Sequence variants of a minibinder against an Exiguobacterium protein

Our target is the glyoxalase/bleomycin resistance protein/dioxygenase from Exiguobacterium.

Target sequence: MKVNRIDHVSINVLSLVEVTHFFVSLGFVVKGEWESSGPQLDRITGLRNVKTSCAALGVPDGETWLELVQYQNPVDTGQSSNEVHAAGLRHLCLNVESLDAMMTIVNEQGYTSISPAEQFGETYRICYVRGPEGIILEIAENYLKLKKGKDVS

Starting minibinder: DNPLYNLIRYMIEEIRKGKDAEEHARIARRFVENNPEVIKARLDAIPDPKARAKAKRAYEELKALLKEYPQ

The two are predicted to dock like this:
């Protein structure tokens, strides 16, 4: 028995329309949209009368996909923590061609990094972004493909 | 395709579908109005001339479509 892959990551959202637009602005492509309800969903979630609206988002060359789920019922009435150190699933890391170019897009959408980019080792730059609804993203750039990618096999 | 073009196309298509069109139009208007100089610079920076022209046409199409929605 083995784990084959991380198939997808799911993010519950209060506004599917707003959050989908944000990720499409970063270069995601909507691969599917659906609504779900019924006894099977209730059994899977352990809730009653569940109704969700969902979007599947991918990147052109990626296998792992992002699922955005808005619960139409039950509606989340709690205060969720968006603190960077809060326990549980915390952030999604997006590897990008250019951190600076991606941050221009992020800023255009009305969001900002928590800090300027930090460098790890010789080849990796990152920053954290607070996106819509307090979703935390890590934006990561890898230098290797930019300078000597032609020689890498 | 260019990510800016894909975003503009997505906004146009969602507005034209009609479902939640007012919400999609509001988001698209915010996109057009908040940082117009940044959008212009991104369009101008598209390297391929055919892709650049296609994205610019889509952007004009989006702006024209938004005139049909309340501000």
């Amino acid at each position: 028995m083995k784990v084959n892959r991380i198939d997808h990551v799911s993010i519950n959202v209060l506004s599917l329309v707003e959050v989908t637009h944000f990720f499409v602005s970063l270069g995601f492509v909507v691969k599917g949209e659906w609504e779900s309800s019924g006894p099977q969903l209730d059994r899977i979630t352990g809730l009653r009368n569940v109704k969700t609206s969902c979007a599947a988002l991918g990147v052109p060359d990626g296998e792992t996909w992002l699922e955005l789920v808005q619960y139409q019922n039950p509606v989340d009435t709690g205060q969720s923590s968006n603190e960077v150190h809060a326990a549980g699933l915390r952030h999604l890391c997006l590897n990008v061609e250019s951190l600076d170019a991606m941050m221009t897009i992020v800023n255009e959408q009305g969001y900002t990094s928590i800090s300027p980019a930090e460098q790890f080792g010789e080849t990796y730059r990152i920053c954290y972004v607070r996106g819509p609804e307090g979703i935390i993203l890590e934006i990561a750039e890898n230098y290797l493909k930019l300078k000597k990618g032609k020689d890498v096999s | 395709d260019n990510p800016l073009y894909n975003l503009i196309r997505y906004m146009i298509e969602e507005i034209r579908k009609g479902k939640d069109a007012e919400e999609h139009a509001r988001i698209a208007r915010r996109f057009v109005e908040n940082n117009p100089e940044v959008i212009k610079a991104r369009l101008d920076a598209i390297p391929d001339p055919k892709a650049r022209a296609k994205a610019k046409r889509a952007y004009e199409e989006l702006k024209a479509l938004l005139k049909e929605y309340p501000q």

Every structure here is computed, so take each effect on binding as a prediction rather than a measurement.

We begin by swapping the binder's isoleucine 27 to asparagine, which is expected to weaken binding severely. Ile27, on helix 2, rests against the target's Val17, Glu18 and His21. With asparagine there, the binder cannot be placed reliably, which suggests that this patch needs a nonpolar partner. The parent sequence, meaning our best design so far, stays as it is.

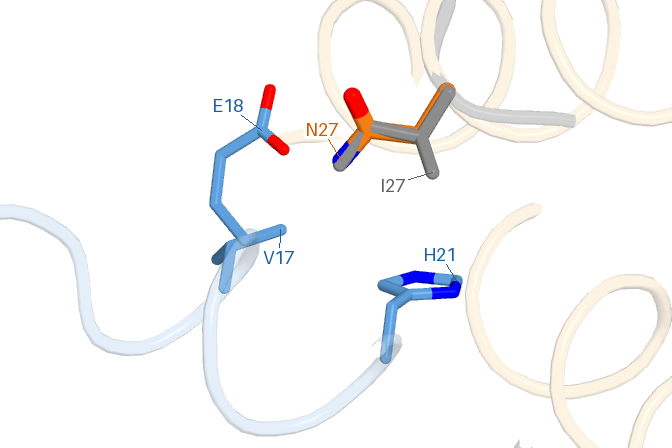
Isoleucine 27 to asparagine is laid onto the parent's pose, with the old side chain gray, the new one orange, and the target's Val17, Glu18 and His21 blue. The close-ups each come from a single predicted structure, whose polar contacts are dashed; some don't hold up in repeat predictions, and the text doesn't count them.

If we changed glutamate 23 to phenylalanine, also on helix 2, binding would probably be badly compromised. Glu23 hydrogen-bonds to the target's Ser15 and touches its Val17. A phenyl ring cannot make that bond and may be too bulky, though this mutant gives no trustworthy complex to inspect. We keep glutamate.

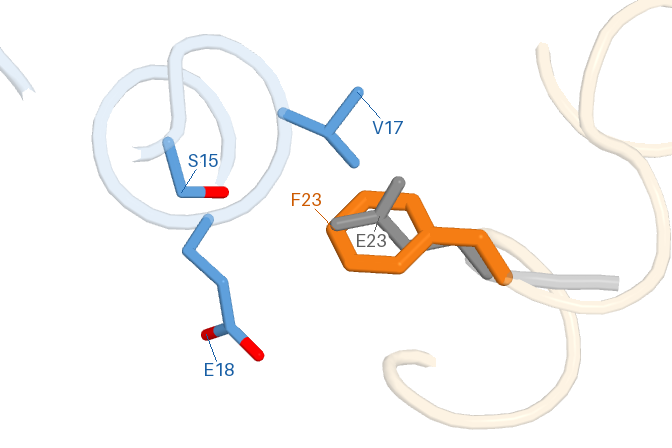
Glutamate 23 to phenylalanine is overlaid on the parent's pose beside the target's Ser15, Val17 and Glu18.

For binding to the target, isoleucine 39 to glutamine is predicted to be beneficial. On helix 3, Ile39 only grazes the target's Glu108, whereas the glutamine amide hydrogen-bonds to it. That seems to outweigh a lost contact between the binder's Arg42 and the target's Ile105. This mutant becomes the parent sequence.

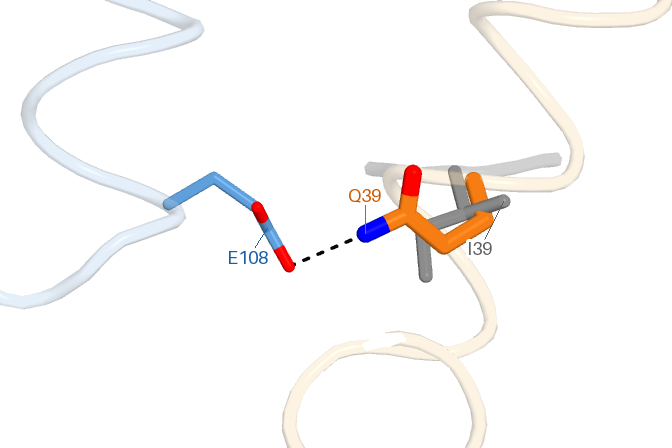
Isoleucine 39 to glutamine is shown with the target's Glu108.

Next comes phenylalanine 31 to tryptophan, and the prediction is weaker binding than the parent's. Phe31, on helix 2, hardly reaches the target's Glu108. Tryptophan hydrogen-bonds to that residue and leans on the target's His21, but His21 loses its packing with the binder's Tyr10 and its hydrogen bond with the binder's His24. The larger ring may disturb more than it adds, so phenylalanine stays.

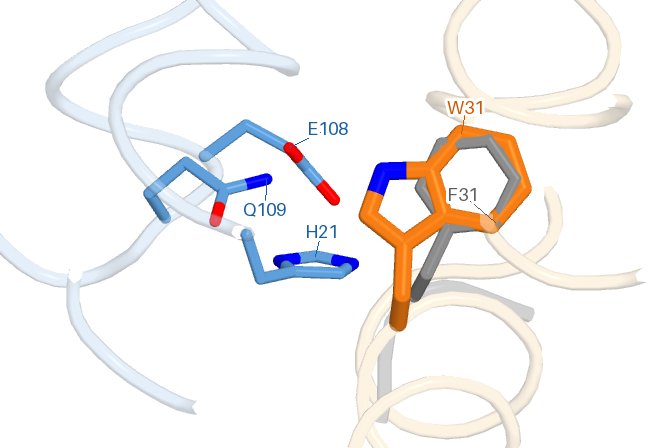
Phenylalanine 31 to tryptophan appears with the target's His21, Glu108 and Gln109.

The mutant combining isoleucine 27 to valine with glutamine 39 to isoleucine, modelled with the target, looks like a weaker binder. The shorter valine no longer reaches the target's Val17, and position 39 gives up its bond to the target's Glu108. The target's His21 gains a contact with the binder's Leu7 but loses those with Tyr10 and His24. Either swap could be responsible, and neither is kept.

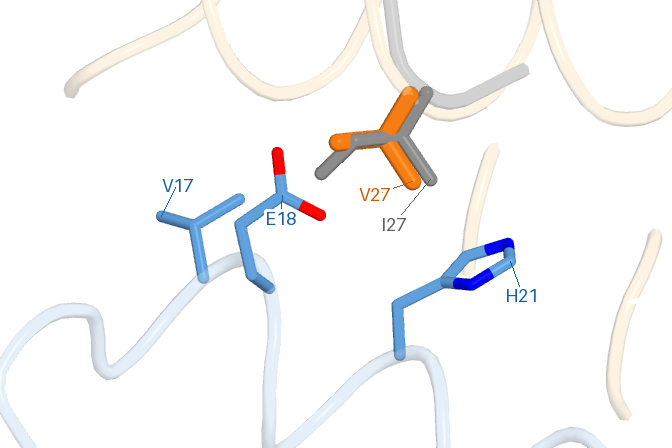
Isoleucine 27 to valine is drawn against the target's Val17, Glu18 and His21.

On helix 1, tyrosine 10 to aspartate is expected to weaken binding sharply. The tyrosine ring lies across the target's Thr20, His21, Val24 and Val30. A short, charged side chain is presumably poor cover for this partly nonpolar surface, and no dependable binding arrangement emerges. Tyr10 remains.

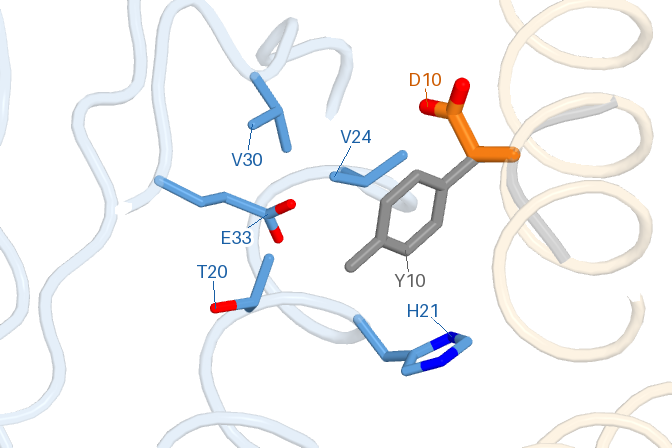
Tyrosine 10 to aspartate is superimposed on the parent's pose near the target's Thr20, His21, Val24, Val30 and Glu33.

If we swapped leucine 7 to tyrosine, one turn earlier, binding would probably be greatly improved. Leu7 sits against the target's Val24 and Ser25. Tyrosine keeps both contacts and extends to the target's His21, packing against it and forming a hydrogen bond. A ring tipped with a hydroxyl appears well suited here, even though the binder's Tyr10 loses touch with the target's Thr20. Tyr7 joins Gln39 in the parent sequence.

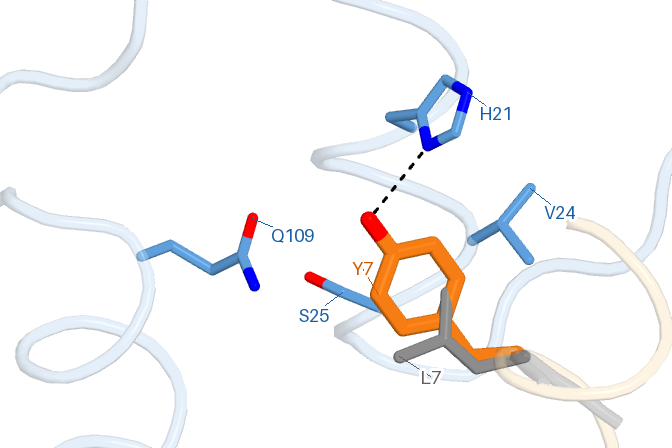
Leucine 7 to tyrosine is shown with the target's His21, Val24, Ser25 and Gln109.

For binding, tyrosine 7 to leucine together with lysine 19 to arginine is predicted to be highly detrimental. In the binder's loop, either residue at position 19 forms a salt bridge with the target's Glu35. Leucine, however, gives up both interactions with the target's His21, which makes it the likelier cause, given the previous mutant. We keep neither swap.

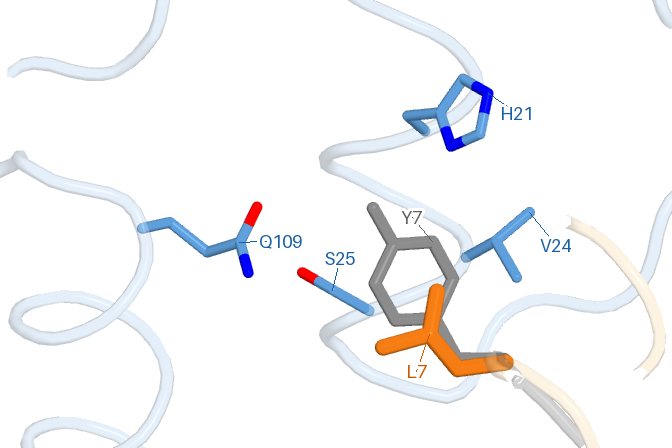
Tyrosine 7 to leucine appears beside the target's His21, Val24, Ser25 and Gln109.

Now take tyrosine 10 to arginine, where the computed verdict is much weaker binding than the parent's. Arginine still touches the target's Val24 and Val30 and adds a salt bridge to its Glu33. But it leaves the target's His21, and the binder's Tyr7 loses its hydrogen bond there too. The new charge pair apparently cannot compensate, so the parent stands.

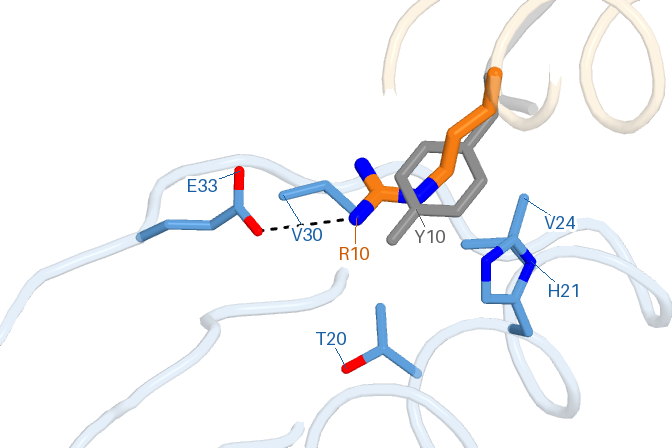
Tyrosine 10 to arginine is drawn with the target's Thr20, His21, Val24, Val30 and Glu33.

Modelled in the complex, the mutant with tyrosine 7 to leucine and isoleucine 27 to valine seems a far weaker binder. Leucine again falls short of the target's His21, while valine keeps only His21, losing the target's Val17 and Glu18. The binder's Tyr10 regains the target's Thr20, but Gln39 on helix 3 stops packing against the target's Glu108. Both smaller side chains may contribute, and neither goes forward.

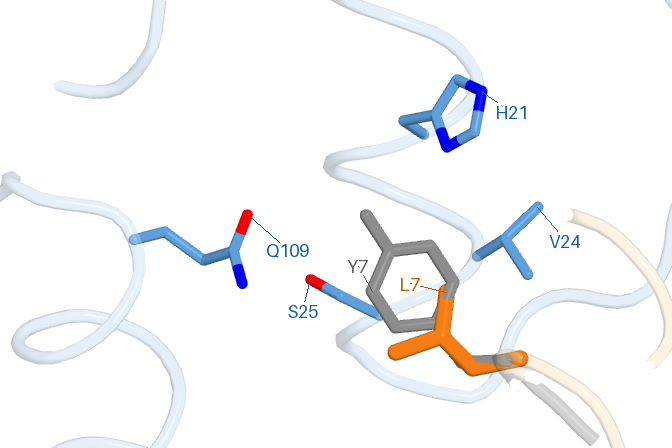
Tyrosine 7 to leucine is shown facing the target's His21, Val24, Ser25 and Gln109.

Pairing methionine 11 to serine with glutamine 39 to isoleucine is expected to leave binding about as it is. On helix 1, serine only brushes the target's His21, where methionine packs, and Ile39 loses the hydrogen bond to the target's Glu108. Meanwhile, the binder's Asn35 bonds to the backbone of that glutamate, and the binder's Arg42 settles against the target's Ile105 and Glu108. Gains and losses may cancel, and the parent is unchanged.

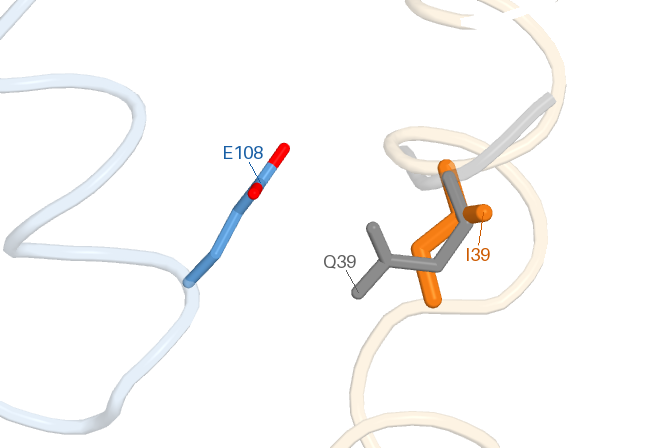
Glutamine 39 to isoleucine appears next to the target's Glu108.

If we changed arginine 42 to lysine, on helix 3, binding would probably suffer. Lysine preserves the salt bridge with the target's Glu108 and also packs against it, while the binder's Gln39 loses its own packing there. These contacts do not readily explain the decline. Arginine stays.

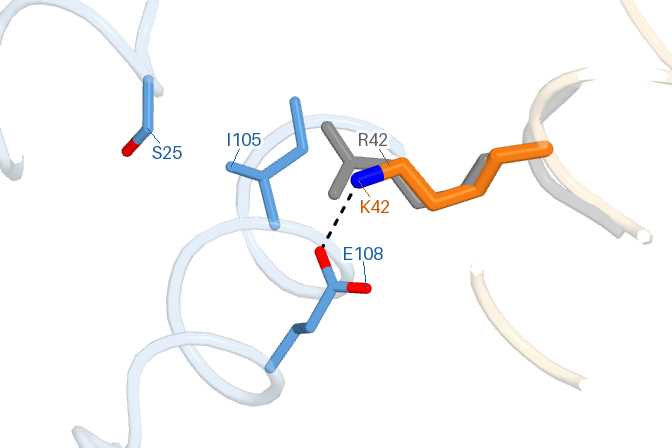
Arginine 42 to lysine is drawn with the target's Ser25, Ile105 and Glu108.

For binding, tyrosine 7 to serine plus aspartate 20 to isoleucine is predicted to be very damaging. Serine is probably too small to span the target's His21, Val24 and Ser25, and the second swap alters a loop residue that touches the target's Val17. Without a credible complex, we cannot separate their effects. Both are dropped.

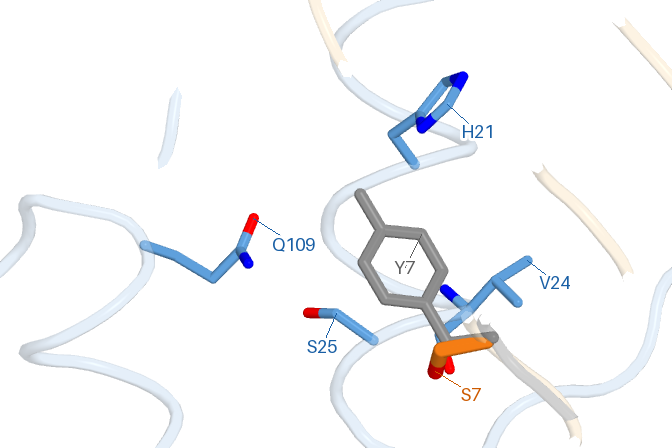
Tyrosine 7 to serine is laid onto the parent's pose by the target's His21, Val24, Ser25 and Gln109.

We return to phenylalanine 31 to tryptophan, now with Tyr7 present, and predicted binding is essentially unchanged. Phenylalanine skims the target's Glu108 and Gln109, while tryptophan packs and hydrogen-bonds with Glu108, and the binder's Arg42 picks up the target's Ile105. This time the contacts around the target's His21 survive, which may be why the earlier penalty disappears. With no clear gain, we keep Phe31.

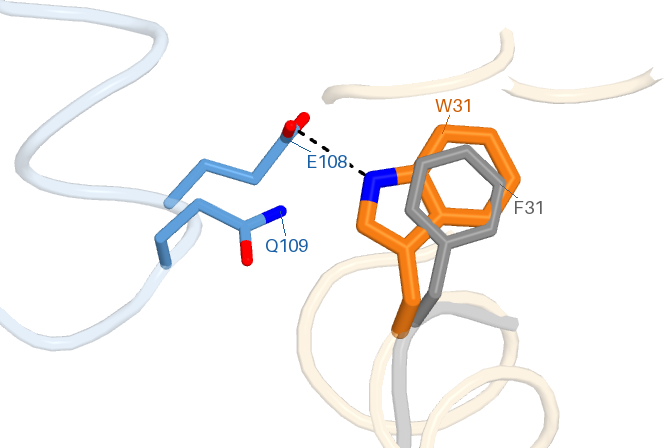
Phenylalanine 31 to tryptophan is shown beside the target's Glu108 and Gln109.

The mutant with valine 38 to serine and glutamine 39 to isoleucine, modelled with the target, appears to bind more strongly. Both sit on helix 3. Ser38 retains valine's contact with the target's Glu108 and adds a hydrogen bond, just as position 39 gives one up. The binder's Phe31 now packs against that glutamate, the binder's Asn35 bonds to its backbone, and Arg42 on helix 3 meets the target's Ile105. Those last two contacts also arose when Ile39 accompanied Ser11, so we cannot credit Ser38 alone. Both swaps enter the parent sequence.

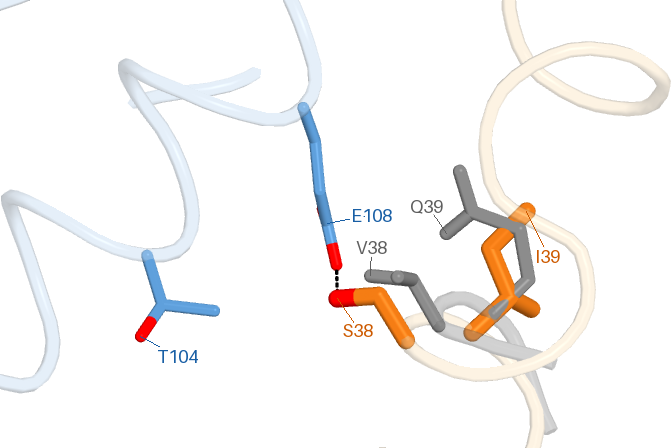
Valine 38 to serine and glutamine 39 to isoleucine appear with the target's Thr104 and Glu108.

Methionine 11 to tyrosine is expected to weaken binding substantially. Either side chain touches the target's His21, but with the ring present, the binder's Tyr7 hydrogen-bonds to the target's Gln109 instead of His21. The binder's Asp20 and Phe31 also lose their packing, although its Tyr10 gains the target's Val30. A rigid ring may crowd a spot that flexible methionine fits. Met11 stays.

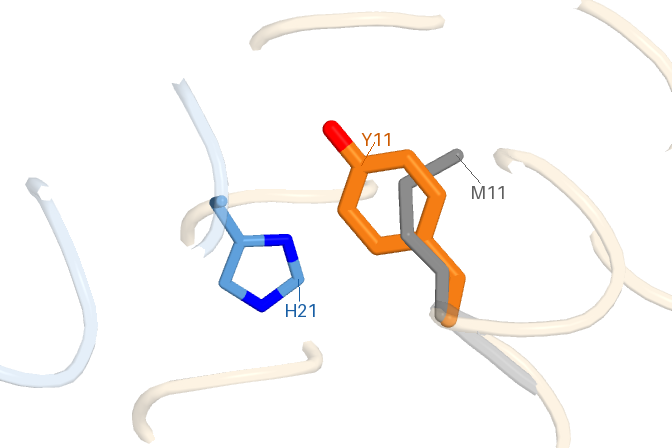
Methionine 11 to tyrosine is drawn against the target's His21.

The best design overall therefore carries leucine 7 to tyrosine and valine 38 to serine, with position 39 back at its original isoleucine. It is predicted to bind far better than the start, and its interface is modelled with confidence.

Final sequence: DNPLYNYIRYMIEEIRKGKDAEEHARIARRFVENNPESIKARLDAIPDPKARAKAKRAYEELKALLKEYPQ

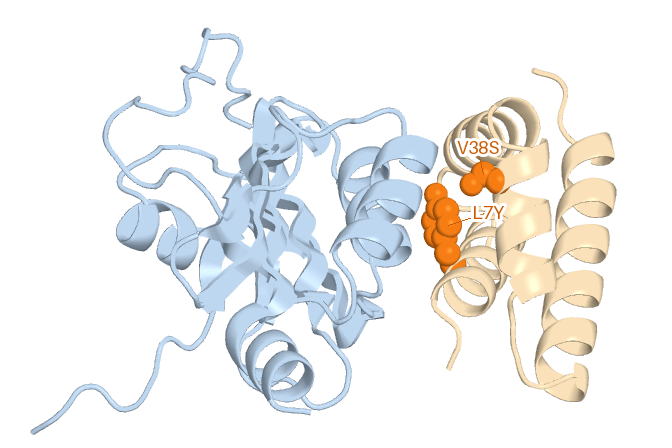
The whole final complex shows the target in pale blue and the binder in pale orange, with side chains that differ from the start as orange spheres.

So what does this target want? The predictions favor a binder that surrounds the target's helical His21 and covers the nearby Val17 and Val24. On the binder, that means tyrosine at 7 to pack and hydrogen-bond, tyrosine at 10 for its broad ring, and isoleucine at 27 for nonpolar reach, supported by Met11 and a hydrogen bond from His24.

Around that center, the predictions favor polar partners. The binder's Arg26 and Arg30 pair with the target's Glu18, and the binder's Lys19 with the target's Glu35, although no mutant tests these bridges alone. The target's Glu108 is best served by the binder's Arg42, with hydrogen bonds from Asn35 and Ser38, and Ile39 alongside.

The predictions argue against charged replacements at binder position 10, a small polar residue at 27, shorter side chains at 7, and aromatic bulk at 11 or 23. Above all, be wary of a new contact that comes at the expense of a hydrogen bond to the target's His21.